# Nanobody substitutions at the surface of PemK

## The target and its site

The target was the bacterial growth inhibitor PemK, a protein from a family of toxin–antitoxin toxins.

Target sequence: MKNFDVCNQEKKEIEQVSPFEFEFNEREIWWCSIGLNIGNEEDGKNTFHERPVLILKKFNKHMTWILPTTSNEKQNIFYHQLFYMHQRFSVILSQLRLISSKRLRRRMVKITERDFISIQNKVILLIKKAEPSM

The binder was a 122-residue nanobody, numbered here sequentially along the chain rather than by an antibody scheme.

Starting sequence: QVQLVESGGGLVQAGASLRLSCAASGSTFGAIGQYMGWYRQAPGKQRELVAAIDLQDGSTNYADSVKGRFTISRDRAKNMVYLQMNSLKPEDTAVYYCNFESFTMERPRESWGQGTQVTVSS

Computed backbone of the complex, before any changes:
Amino acid sequence: MKNFDVCNQEKKEIEQVSPFEFEFNEREIWWCSIGLNIGNEEDGKNTFHERPVLILKKFNKHMTWILPTTSNEKQNIFYHQLFYMHQRFSVILSQLRLISSKRLRRRMVKITERDFISIQNKVILLIKKAEPSM
Amino acid sequence: QVQLVESGGGLVQAGASLRLSCAASGSTFGAIGQYMGWYRQAPGKQRELVAAIDLQDGSTNYADSVKGRFTISRDRAKNMVYLQMNSLKPEDTAVYYCNFESFTMERPRESWGQGTQVTVSS
Repeated sequence: MKNFDVCNQEKKEIEQVSPFEFEFNEREIWWCSIGLNIGNEEDGKNTFHERPVLILKKFNKHMTWILPTTSNEKQNIFYHQLFYMHQRFSVILSQLRLISSKRLRRRMVKITERDFISIQNKVILLIKKAEPSM
Repeated sequence: QVQLVESGGGLVQAGASLRLSCAASGSTFGAIGQYMGWYRQAPGKQRELVAAIDLQDGSTNYADSVKGRFTISRDRAKNMVYLQMNSLKPEDTAVYYCNFESFTMERPRESWGQGTQVTVSS
């Protein structure tokens, strides 16, 4: 059972943090407080409900689209596998999320432009792909 | 395990300078995802980040309240991190803690020093 009340207290604390202005950039992977969410939405995985995420699109210093990561090695159109920091992991393309930069904790690595463009193209394909008519 | 020993705290007058030192031992430093920094906690207040440095590339971040007055730096050969505090104000009075963070895809890990008191009198 998810402890949403603890997550709500964490949210209050995150809101109160004065932005210590860490510059974040597209293509970077950051530890991020994504919290506890609903159903199959991706959750944070430690006591503070944090998970590494990829910065997909930076709108300004406050707002960004992210894709969460997972150590799960599924191979389908919703996942893109990467290898960095001596670890294999996947970016979850279907779980695009807008977040405040207040949720970002620390930068880990910047992925290559080649990997980033591949991820961007796959996200675009997910947006444009139509289901066949019945 | 990473062990951190702070030094350099004390009582100084407003406008003075002070340099804090943090010696780190017990791990390999400078890998991707590793950070050191300084936090401070005044009585009755939450611990707040003052400055941090990325141990791989040397990039730094500062709290707005200390920008232009404080400088974080490192000595890779000695595994030391320093906080140069200039133009000290009474509101800088706090216990200053050295912090080490290591971020892997699996989990964050952190270590803390014991703290060193900085008191700035007017």

All structures and binding outcomes below were predicted by computation, and none was measured.

The site on PemK spanned several strands and their neighboring loops. It included the aromatic residues Phe22, Trp31 and Phe89, the nonpolar Pro52, Met85 and Met108, and a basic run of Arg105, Arg106 and Arg107. The nanobody met it mainly through its three binding loops, CDR1, CDR2 and CDR3. Each design was built from the running best, initially the starting sequence, and compared with it.

## CDR1 and CDR2 near target Met85 and Phe22

The first design combined I32P in CDR1 with A52W in CDR2. Binder Ile32 had packed against target Met85 and Val109, while Ala52 had only grazed target Arg106. The pair scored below the starting design and was dropped. Pro32 kept only Met85, Trp52 merely brushed Phe22 and Arg106, and binder Asn61 lost its packing on target Phe20. The bulky indole may have fitted poorly, but its effect could not be separated from that of the proline.

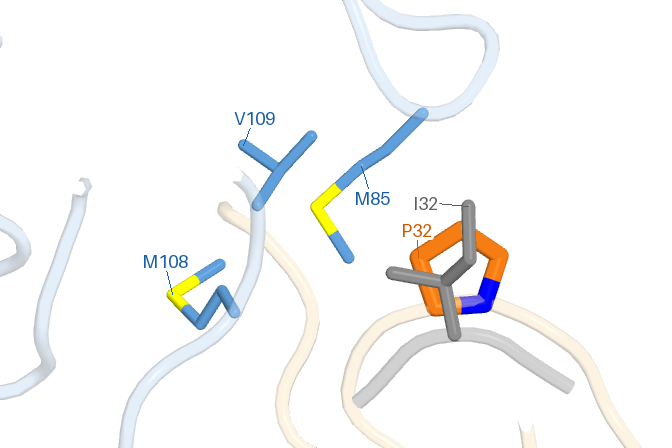
I32P beside target Met85, Met108 and Val109, with the old side chain in gray, the new one in orange and target residues in blue. The close-ups each come from a single predicted structure, whose polar contacts are dashed; the text goes by what most predictions agree on, which may be fewer bonds.

A52V alone replaced the same alanine, with its light touch on target Arg106. This design scored above the starting sequence and became the running best. Val52 packed against target Phe22, which suggested that a compact, branched side chain filled the space beside the aromatic ring better than a methyl group.

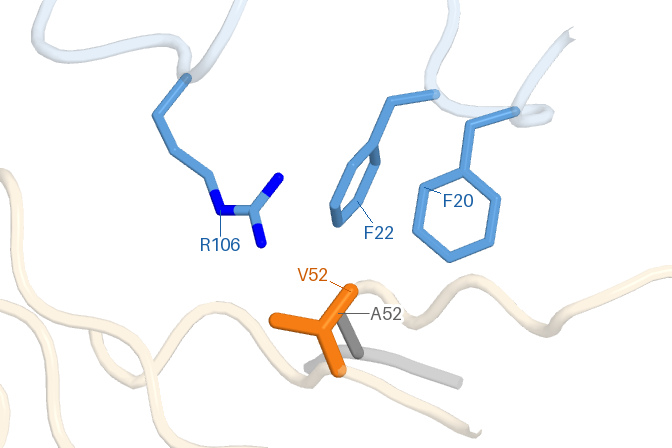
A52V with target Phe20, Phe22 and Arg106.

## CDR3 and the target strands

F103D and M105L altered two CDR3 residues together. Binder Phe103 had packed against target Trp31, Arg105, Arg106 and Met108. Binder Met105 had lain against target Pro52, Thr69, Gln87, Phe89 and Met108, with backbone hydrogen bonds to Lys45 and Gln87. The design scored far below the running best, and no reliable binding pose emerged. Burying a carboxylate in place of an aromatic ring is usually costly, and leucine lacks methionine's reach, so either substitution could have been responsible.

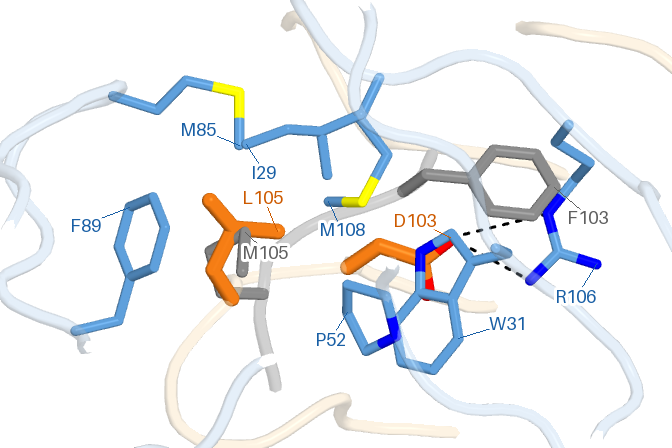
M105L and F103D among target Ile29, Trp31, Pro52, Met85, Phe89, Arg106 and Met108.

Next came E101Y with T104L, also in CDR3. Binder Glu101 had formed salt bridges with target Arg105 and Arg106, and the backbone of Thr104 had hydrogen-bonded to target Trp31. The result fell far below the running best, and the nanobody could not be placed with confidence. Removing the charge that paired with the arginines was a plausible cause, although leucine might also have disturbed the loop.

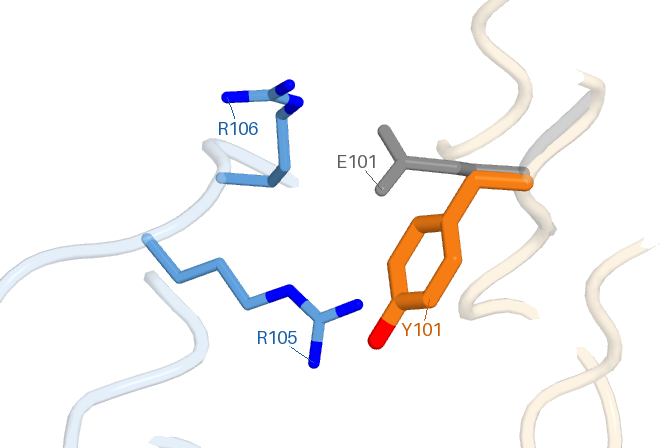
E101Y, overlaid on the earlier design's pose, with target Arg105 and Arg106.

F103R alone exchanged the ring that lay against target Trp31, Arg105, Arg106 and Met108. It scored far below the running best and yielded no dependable pose. This single substitution showed that position 103 mattered in its own right. Arginine probably gave up the ring's packing while bringing positive charge to an already basic patch.

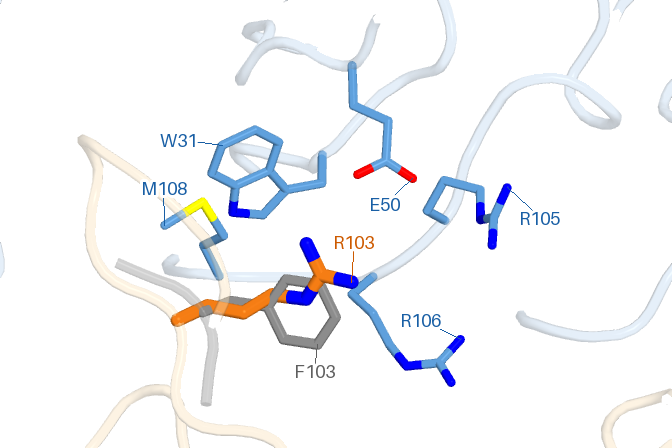
F103R with target Trp31, Glu50, Arg105, Arg106 and Met108.

Another design paired I32L with P108K. Binder Ile32 had contacted target Met85 and Val109, and Pro108 in CDR3 had rested on target Trp31. It scored about level with the running best and was not kept. Leu32 retained only Met85, and binder Phe103 lost contact with target Met108. Lys108 formed a salt bridge with target Glu50 but sat close to target Arg105, so gains and losses may have canceled.

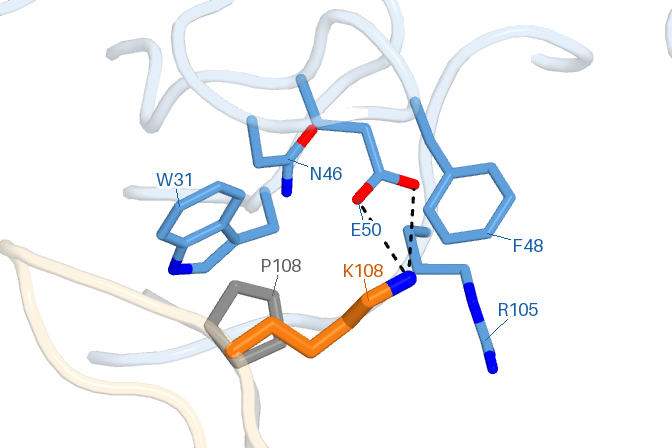
P108K with target Trp31, Asn46, Phe48, Glu50 and Arg105.

D57A in CDR2 was tested with M105S in CDR3. Binder Asp57 had made a salt bridge with target Arg107, and Met105 had occupied the pocket around target Pro52 and Phe89. Together they scored far below the running best, leaving the pose uncertain. Alanine could not pair with the arginine, and serine was presumably too small and polar for the pocket, but the two costs were not separated.

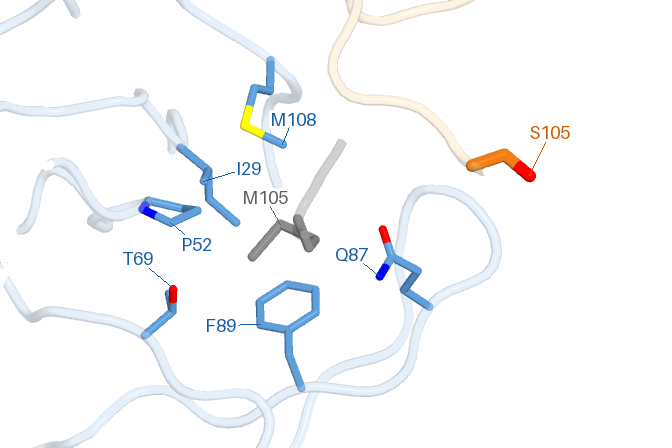
M105S, overlaid on the earlier design's pose, with target Ile29, Pro52, Thr69, Gln87, Phe89 and Met108.

P108R by itself replaced the binder proline that rested on target Trp31. The design scored neither clearly above nor below the running best, which stayed in place. Like lysine, Arg108 paired with target Glu50 while approaching target Arg105. Binder Ile32 also lost its packing on Val109, and Asn61 lost a hydrogen bond to the backbone of target Glu21. The new salt bridge appeared to be offset by nearby repulsion and lost contacts.

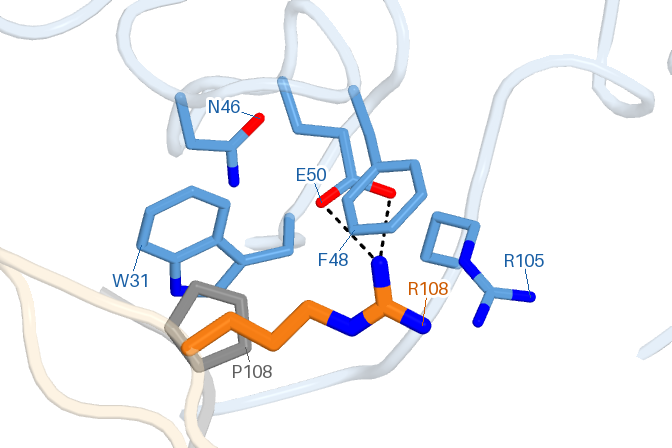
P108R with target Trp31, Asn46, Phe48, Glu50 and Arg105.

## The surface around target Phe22 and Arg107

I32P returned, this time with S59D in CDR2. In the running best, binder Ile32 had packed on target Met85 and Val109, and Ser59 had only lightly touched target Phe22 and Arg107. The combination scored above the running best and replaced it, carrying A52V, I32P and S59D forward. Pro32 just brushed Met85 and Met108, while Asp59 packed against Phe22. These contacts did not readily explain the gain. Proline may have stiffened CDR1, or the added negative charge may have suited the basic site, though Asp59 showed no salt bridge. Neither substitution was tested alone.

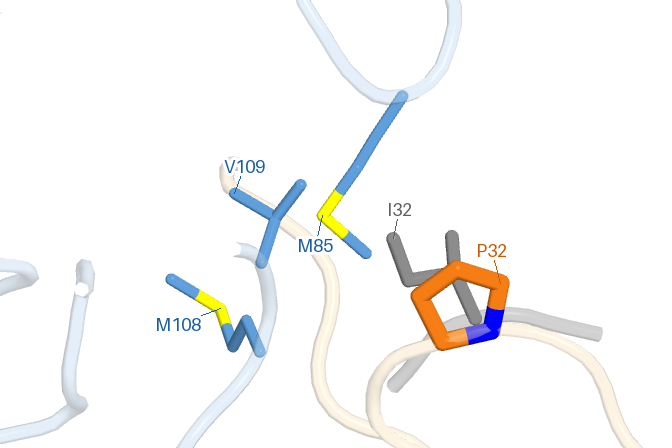
I32P with target Met85, Met108 and Val109.

V52Y and F103L were then introduced together. Binder Val52 had packed on target Phe22, and Phe103 on target Trp31, Arg105, Arg106 and Met108. This design landed far below the running best, without a trustworthy pose. Tyrosine may have crowded position 52, and leucine, although nonpolar, may have been a poor replacement for a flat ring at 103.

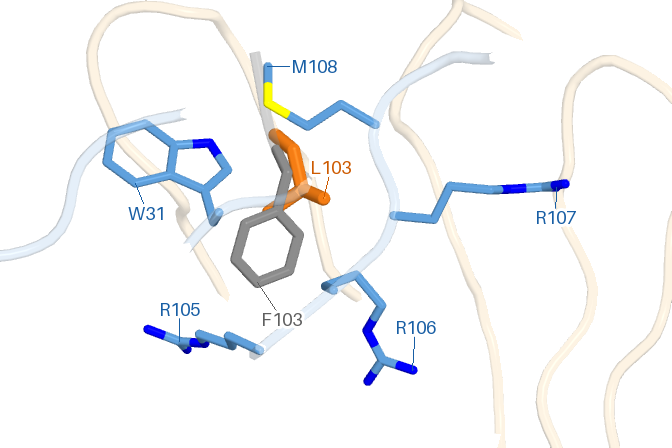
F103L with target Trp31, Arg105, Arg106, Arg107 and Met108.

T60V changed a CDR2 threonine that had made only glancing contact with target Phe22. It scored on a par with the running best and was not retained. Val60 touched Phe22 just as lightly, consistent with a peripheral position where exchanging a hydroxyl for a methyl mattered little.

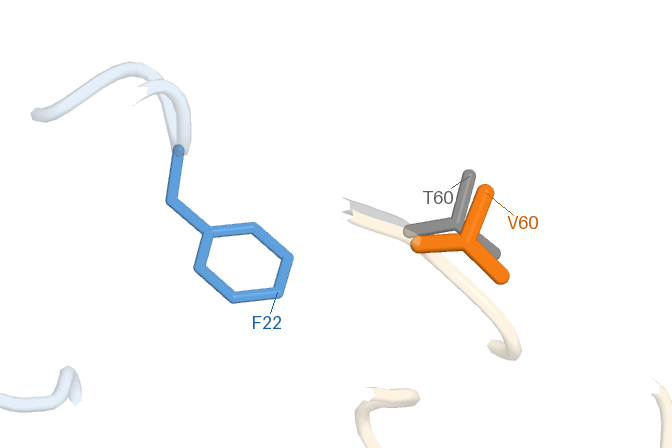
T60V beside target Phe22.

Y35R replaced a CDR1 tyrosine that had packed against target Phe22 and Arg106 and hydrogen-bonded to the backbone of Arg107. The design scored far below the running best, and its placement on PemK was unresolved. As at position 103, the likely explanation was the loss of a well-placed ring combined with new positive charge beside the target's arginines.

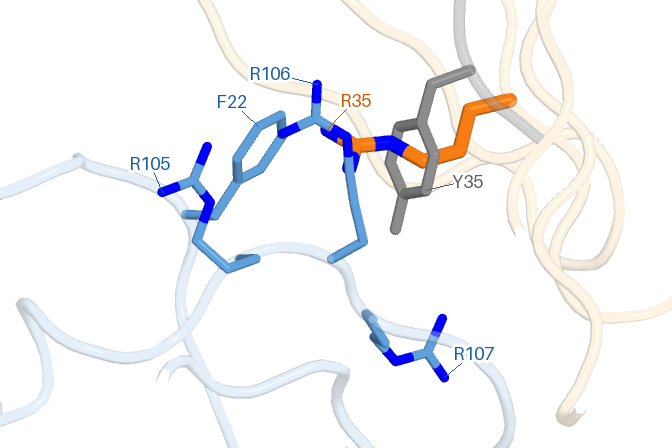
Y35R with target Phe22, Arg105, Arg106 and Arg107.

P32F was combined with D54S in CDR2. Binder Pro32 had skimmed target Met85 and Met108, and Asp54 had formed a salt bridge with target Arg107. The pair came in far below the running best. Phe32 packed on Met85, Met108 and Val109, but Ser54 only grazed Arg107. In CDR3, Phe103 lost target Met108 and Glu106 lost its backbone hydrogen bond to target Lys45. The extra packing seemingly could not offset the missing salt bridge, though the larger ring might itself have shifted the interface.

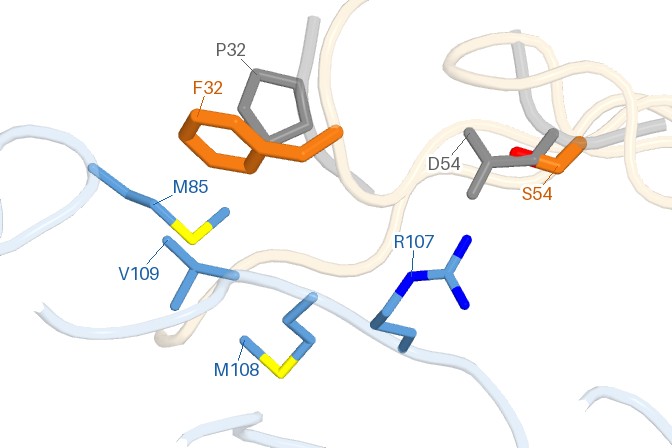
P32F and D54S with target Met85, Arg107, Met108 and Val109.

## CDR2 and the CDR3 contact surface

V52A was paired with Q56Y. Binder Val52 had packed on target Phe22, whereas Gln56 had made no consistent target contact. The design scored below the running best. Ala52 still reached Phe22, and Tyr56 likewise found no steady partner. In CDR3, however, Phe103 lost target Met108, Met105 lost target Ile29, and Glu106 lost its bond to target Lys45. The result agreed with the earlier advantage of valine over alanine, although a contribution from Q56Y could not be excluded.

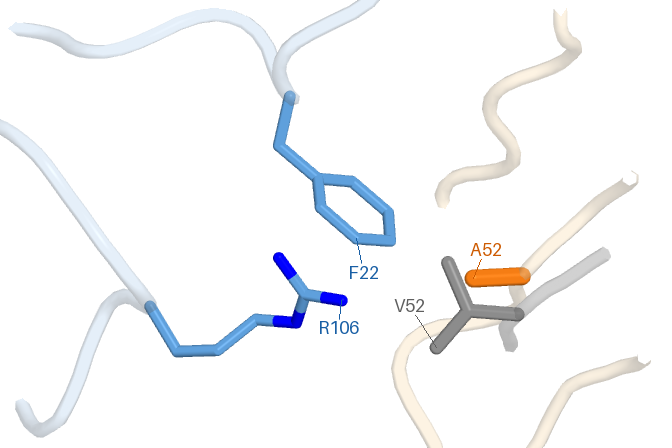
V52A with target Phe22 and Arg106.

F103D was also tested with M105I. Binder Phe103 had lain against target Trp31, Arg105, Arg106 and Met108. Binder Met105 had packed on target Ile29, Pro52, Thr69, Gln87, Phe89 and Met108, with backbone bonds to Lys45 and Gln87. The design scored far below the running best and produced no convincing pose. Branched isoleucine may have fitted the pocket poorly, but the aspartate, shared with the M105L design, could have explained both results.

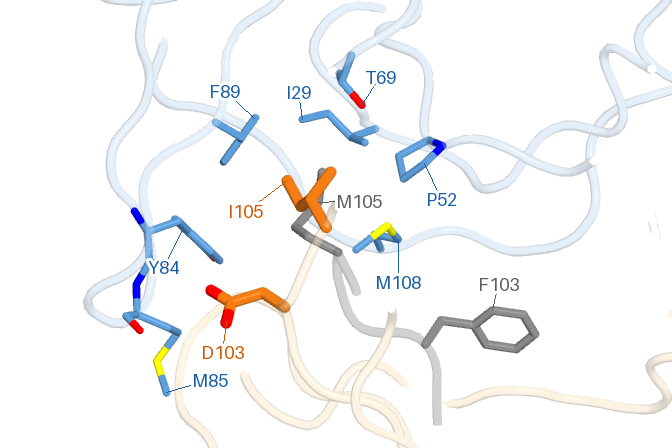
M105I and F103D among target Ile29, Pro52, Thr69, Tyr84, Met85, Phe89 and Met108.

## What PemK favored in a binder

The best design overall carried I32P, A52V and S59D. It scored above the starting design, and its interface was predicted with moderate confidence.

Final sequence: QVQLVESGGGLVQAGASLRLSCAASGSTFGAPGQYMGWYRQAPGKQRELVAVIDLQDGDTNYADSVKGRFTISRDRAKNMVYLQMNSLKPEDTAVYYCNFESFTMERPRESWGQGTQVTVSS

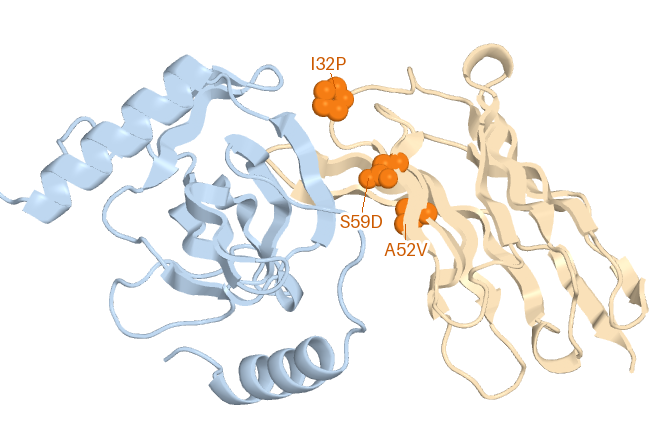
The final complex, with the target in pale blue, the binder in pale orange and the side chains that differ from the start as orange spheres.

The predictions favored keeping aromatic rings at binder positions 35 and 103, where they lay against target Phe22, Trp31 and the basic run. They also favored acidic partners for that run: binder Asp54 and Asp57 for Arg107, Glu101 for Arg105 and Arg106, and Glu110 for Arg105. Long, flexible Met105 suited the pocket around target Pro52 and Phe89. The case for Asp54, Asp57, Glu101 and Met105 rested on their contacts and on paired substitutions, and Glu110 was never varied.

Beside target Phe22, the predictions preferred a compact valine at binder position 52, and they favored Pro32 with Asp59 as a pair. Positions 60 and 108 tolerated the substitutions tried, without benefit. The clearest thing to avoid was arginine at 35 or 103. Designs that removed an acidic partner, replaced Met105 or put a large ring at 52 also scored below the running best, though always alongside another substitution.